Biochemist: Which surface of the large ribosomal subunit protein bL21 does this 75-residue minibinder cover?

Target: MYAVVKVAGVQVRVQEGDRVQVPRLPAEPGSQVQLSDVLLVSNQGQASIGSPTVAGASVEARVSSHGLRDKVIVFKMKRRKNYRRKRGHRQPFTELEIQKIVM

Starting binder: SNEAIARRAYGLFLRNALEENPDAPEAAVEEARDLLEDFMRDVLGLEGKIEEIMESGGYTEDNMKEVLAEAEAQQ

Structural biologist: Mostly strands, with adjoining loops. The binder's first two helices lie across hydrophobic target residues, including V4, L39, L40 and I49, and polar ones, including K6, Q11 and R13. Every structure and binding effect here is computed rather than measured.

Biochemist: How does the binder replacement D42E fare against the starting design?

Structural biologist: About equally, by prediction. D42, on helix 2, rests against target Y2 and hydrogen-bonds to target S42. The longer glutamate instead forms a salt bridge with target R13, perhaps an even trade. The starting design remains the running best.

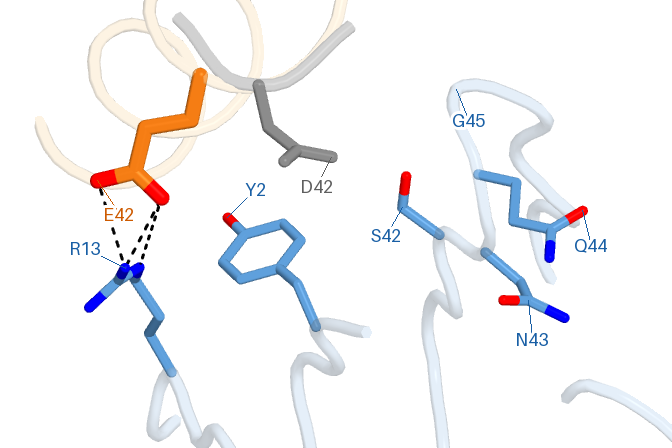
D42E near target Y2, R13 and S42, with the old side chain gray, the new one orange and target residues blue. The close-ups each come from a single predicted structure, whose polar contacts are dashed; the text counts only contacts that most of the models share.

Biochemist: Does the L35V mutant lose or gain affinity?

Structural biologist: It loses predicted affinity. Leucine on helix 2 touches target V4 and Q11, whereas valine reaches only V4. It is probably too short to cover this patch.

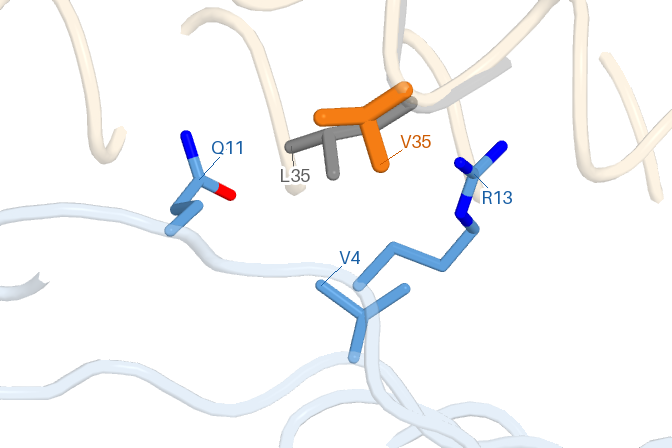
L35V with target V4, Q11 and R13.

Biochemist: Would E20L make the binder better?

Structural biologist: Probably not; the prediction is far worse. E20, on helix 1, contacts target G9 and forms a salt bridge with target K6. Leucine cannot pair with that charge, which may be why no reliable complex emerges.

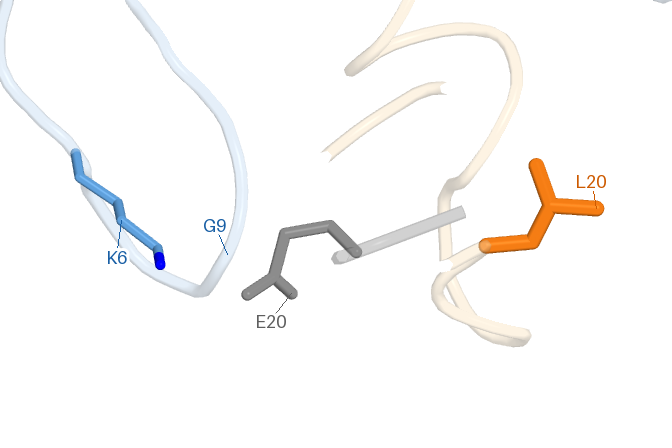
E20L overlaid on the earlier pose, with target K6 and G9.

Biochemist: Characterise the binding outcome of E20W.

Structural biologist: Greatly impaired binding is predicted, again without a dependable placement. Two hydrophobic side chains of different sizes fail here, suggesting that the carboxylate matters.

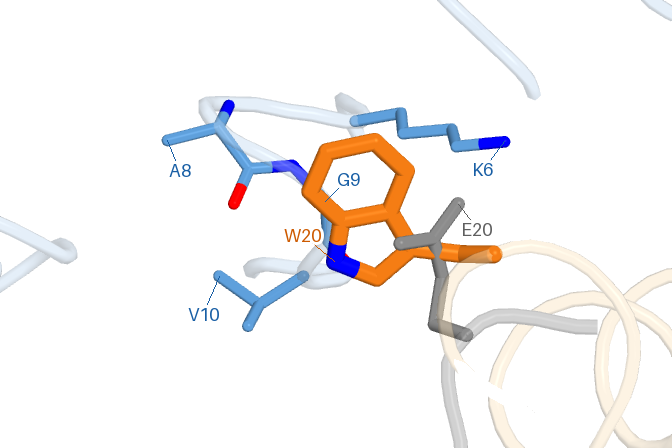
E20W overlaid on the earlier pose, with target K6, G9 and V10.

Biochemist: Can L35F together with D42G be regarded as beneficial?

Structural biologist: Yes, the pair improves predicted binding and enters the running best. F35 keeps target V4 and Q11 and adds target V12 and R13, plausibly because its ring covers more of the strand. G42 gives up the aspartate's contacts and only grazes target G45. Neither replacement appears alone, so the credit cannot be divided.

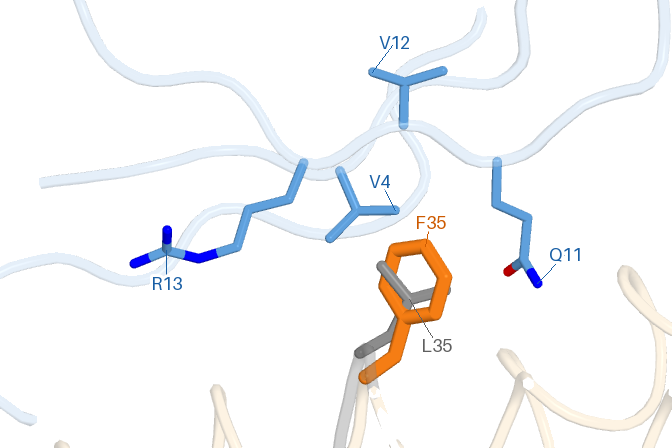
L35F with target V4, Q11, V12 and R13.

Biochemist: How does D38N look for binding?

Structural biologist: Poor; modelled binding deteriorates sharply, leaving the binder's position uncertain. D38, on helix 2, forms a salt bridge with target R13. Asparagine is similar in size but neutral, which points to the lost charge.

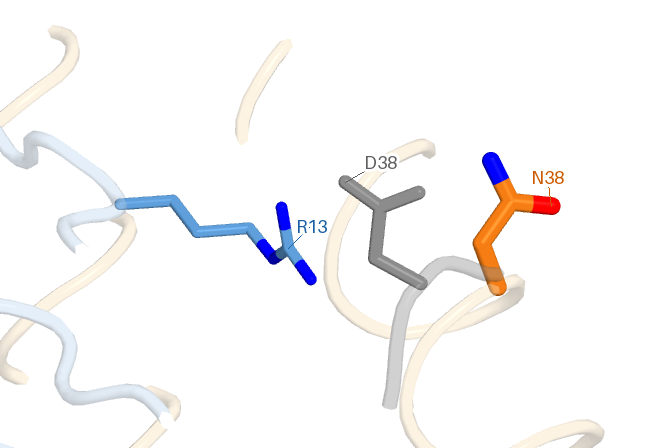
D38N overlaid on the earlier pose, with target R13.

Biochemist: How does A17T fare against the running best?

Structural biologist: Far worse, by prediction. Both side chains merely brush target Q11 from helix 1, but the binder shifts: its N16 leaves target L39, and its E31 loses a hydrogen bond to target Q11. The branched threonine may fit poorly here.

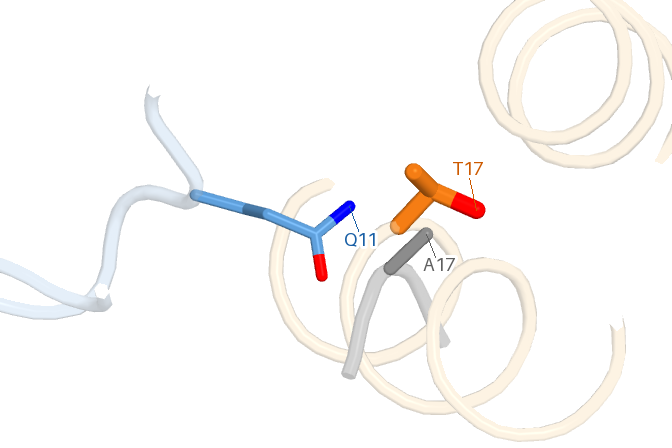
A17T with target Q11.

Biochemist: Does E31H gain or lose affinity?

Structural biologist: It is expected to lose affinity. E31, on helix 2, hydrogen-bonds to target Q11, while histidine finds no lasting partner on the target. That bond seems worth keeping.

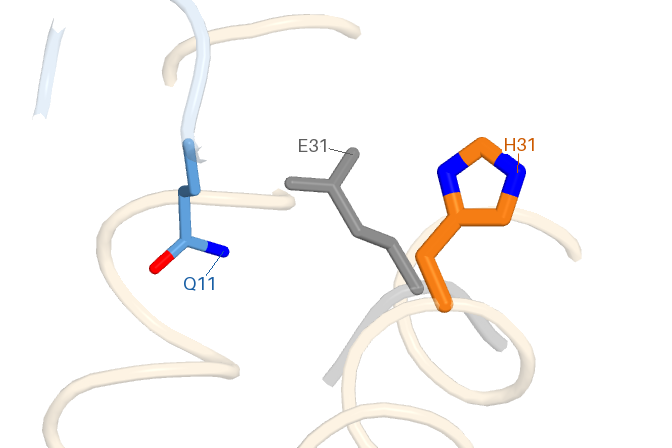
E31H with target Q11.

Biochemist: Would A17L improve the binder?

Structural biologist: Probably not; it looks far worse, with no trustworthy docking predicted. Alanine scarcely meets target Q11, so lost contact explains little. Together with threonine, leucine suggests limited room.

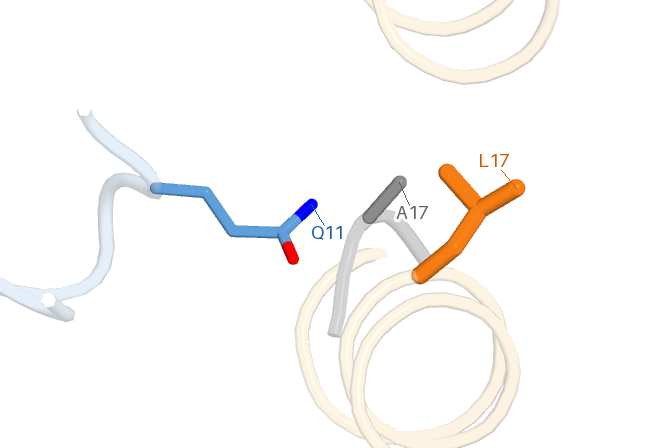
A17L overlaid on the earlier pose, with target Q11.

Biochemist: Characterise the outcome of R8W combined with A17S.

Structural biologist: Severely impaired binding in the prediction, with no settled arrangement. R8, on helix 1, lies against target I49, and A17 sits near target Q11. A rigid indole replacing flexible arginine, a hydroxyl added to alanine, or both could be responsible.

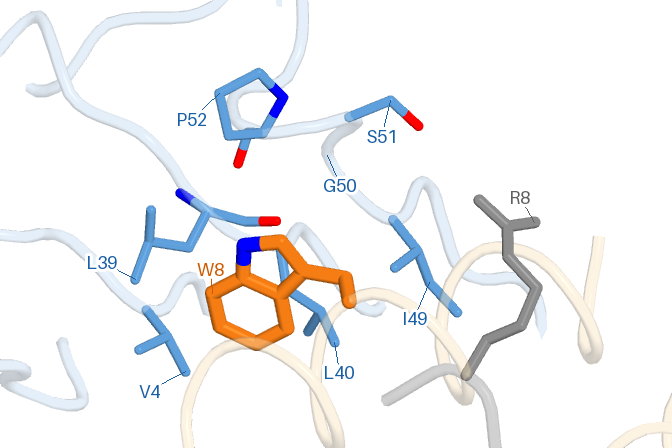
R8W overlaid on the earlier pose, with target L39, I49 and P52.

Biochemist: Can E55D be considered beneficial?

Structural biologist: No, it is predicted to be inconsequential, and is not kept. This helix 3 position retains its charge, and neither side chain consistently touches the target.

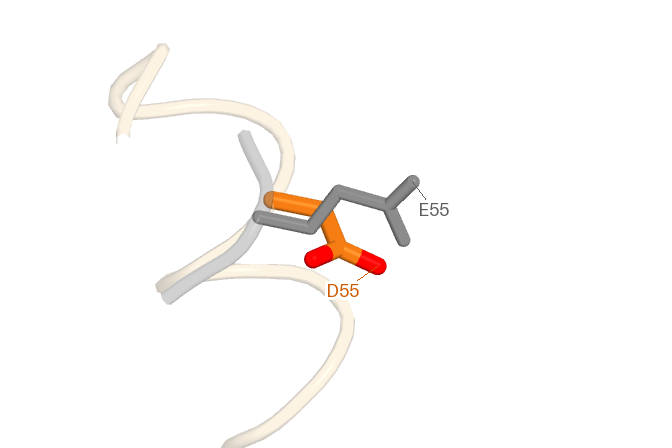
E55D, with no target residue close enough to draw.

Biochemist: How does F13N look?

Structural biologist: Poor; computed binding deteriorates greatly, and the binder cannot be placed reliably. F13, on helix 1, nestles against target V4 and L40 and makes a backbone hydrogen bond with target Q11. Small, polar asparagine is unlikely to reproduce that hydrophobic packing.

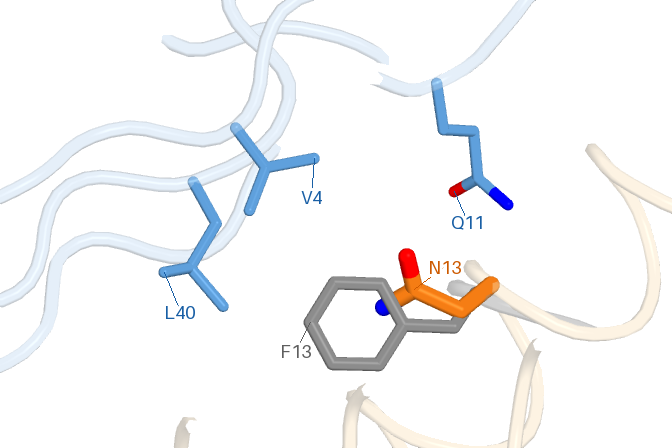
F13N overlaid on the earlier pose, with target V4, Q11 and L40.

Biochemist: Briefly, how does the F39I mutant fare?

Structural biologist: It is predicted to fare worse. F39, on helix 2, touches target L40 and A47 and makes a backbone hydrogen bond with target Y2. Isoleucine retains only L40, while binder F13 loses target L40 and binder N16 loses target L39. New contacts elsewhere, including binder L12 with target P52, apparently do not make up for the ring.

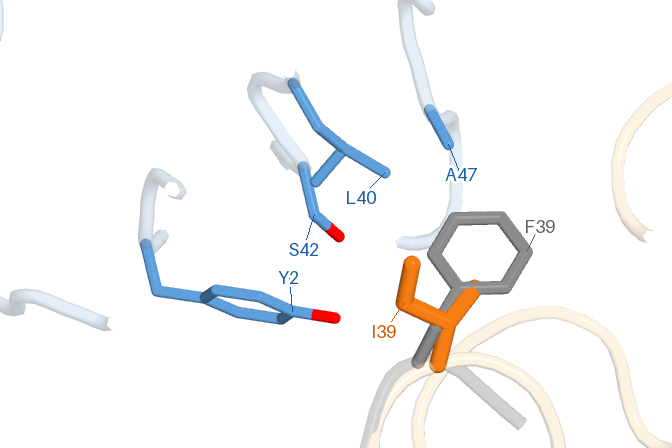
F39I with target Y2, L40, S42 and A47.

Biochemist: Does E37R lose or gain affinity?

Structural biologist: It gains predicted affinity and joins the running best. Neither residue at this helix 2 position holds a target contact, so the effect seems indirect. Binder L12 picks up target P52, and binder V43 picks up target S42 and A47, though how reversing the charge does this is unclear.

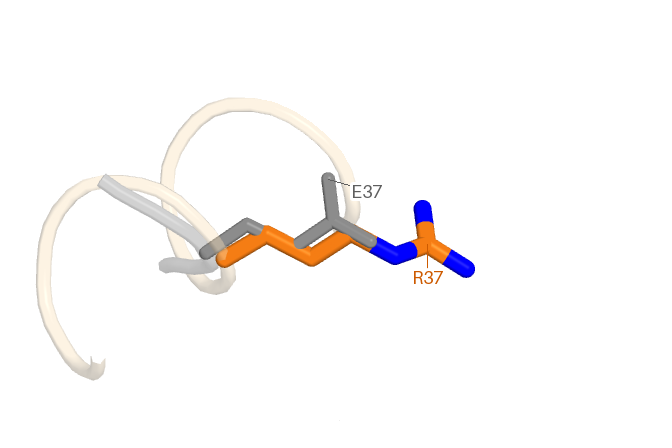
E37R, with no target residue close enough to draw.

Biochemist: Would F35T plus D38E make the binder better?

Structural biologist: Probably not; the prediction is far worse, without a credible bound position. Threonine removes the ring covering target V4, Q11 and V12, while glutamate lengthens the acid beside target R13. Either or both could do the damage.

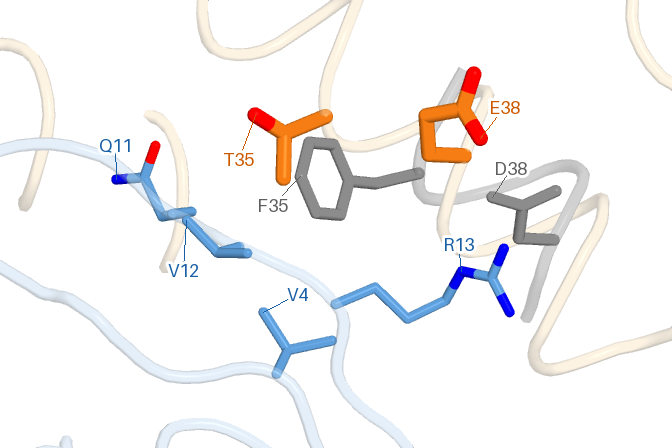
F35T and D38E with target V4, Q11, V12 and R13.

Biochemist: Characterise the binding outcome of F13P.

Structural biologist: Heavily impaired, as modelled, with no convincing complex. Like asparagine, proline removes the ring from target V4 and L40. It may also distort helix 1 where the backbone bonds to target Q11.

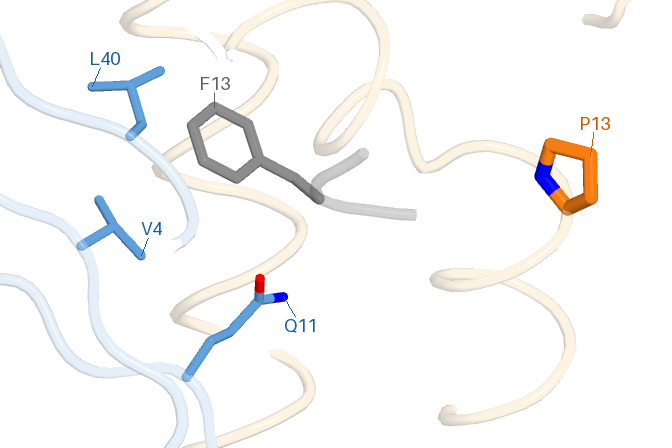
F13P overlaid on the earlier pose, with target V4, Q11 and L40.

Biochemist: Can G58P be regarded as beneficial?

Structural biologist: Yes, the predicted benefit is large, and it is kept. Neither residue at this loop position steadily touches the target. Elsewhere, binder F39 gains target I49, and binder L44 meets target G45 with a hydrogen bond between backbones, while binder V43 releases target S42 and A47. Proline may stiffen the loop favorably, but the contacts do not establish that.

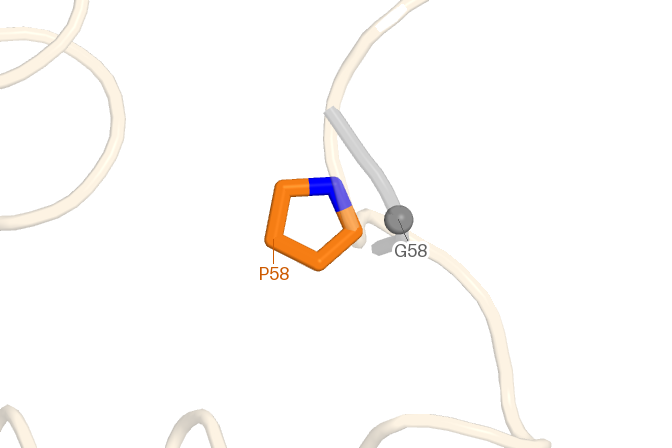
G58P, with no target residue close enough to draw.

Biochemist: Which design is best overall?

Structural biologist: The one carrying L35F, E37R, D42G and G58P. It is predicted to bind far better than the start, with a confidently modelled interface.

Final binder: SNEAIARRAYGLFLRNALEENPDAPEAAVEEARDFLRDFMRGVLGLEGKIEEIMESGPYTEDNMKEVLAEAEAQQ

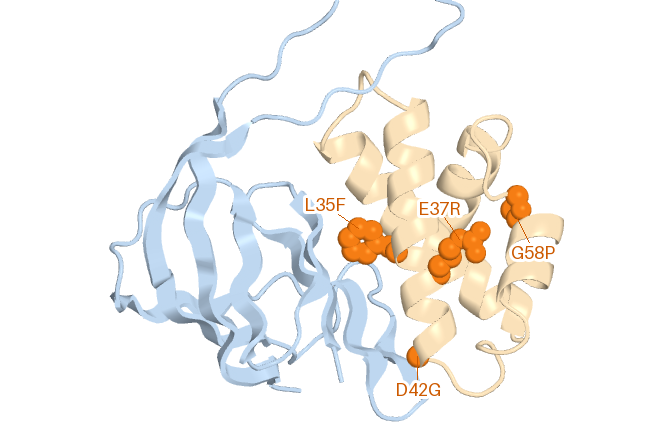
The whole final complex, with the target pale blue, the binder pale orange and side chains that differ from the start as orange spheres.

Biochemist: What does this target want from a binder?

Structural biologist: The predictions favor an aromatic core: binder F13 over target V4 and L40, binder F39 over target L40, A47 and I49, and binder F35 over target V4, Q11 and V12, although the gain with F35 is seen only alongside binder G42.

Around that core, they favor binder E31 for its hydrogen bond to target Q11, and acids at binder positions 20 and 38. Those acids initially pair with target K6 and R13, but salt bridges may not be the whole explanation. In the final model, binder E19 pairs with target K6, binder E20 lies against target V10, and binder D38 simply contacts target R13.

They also favor keeping alanine at binder position 17 and, away from direct contact, arginine at 37 and proline at 58. They argue against shrinking the hydrophobic core residues, removing the charge at 20, 31 or 38, enlarging position 17, and putting proline at helical position 13.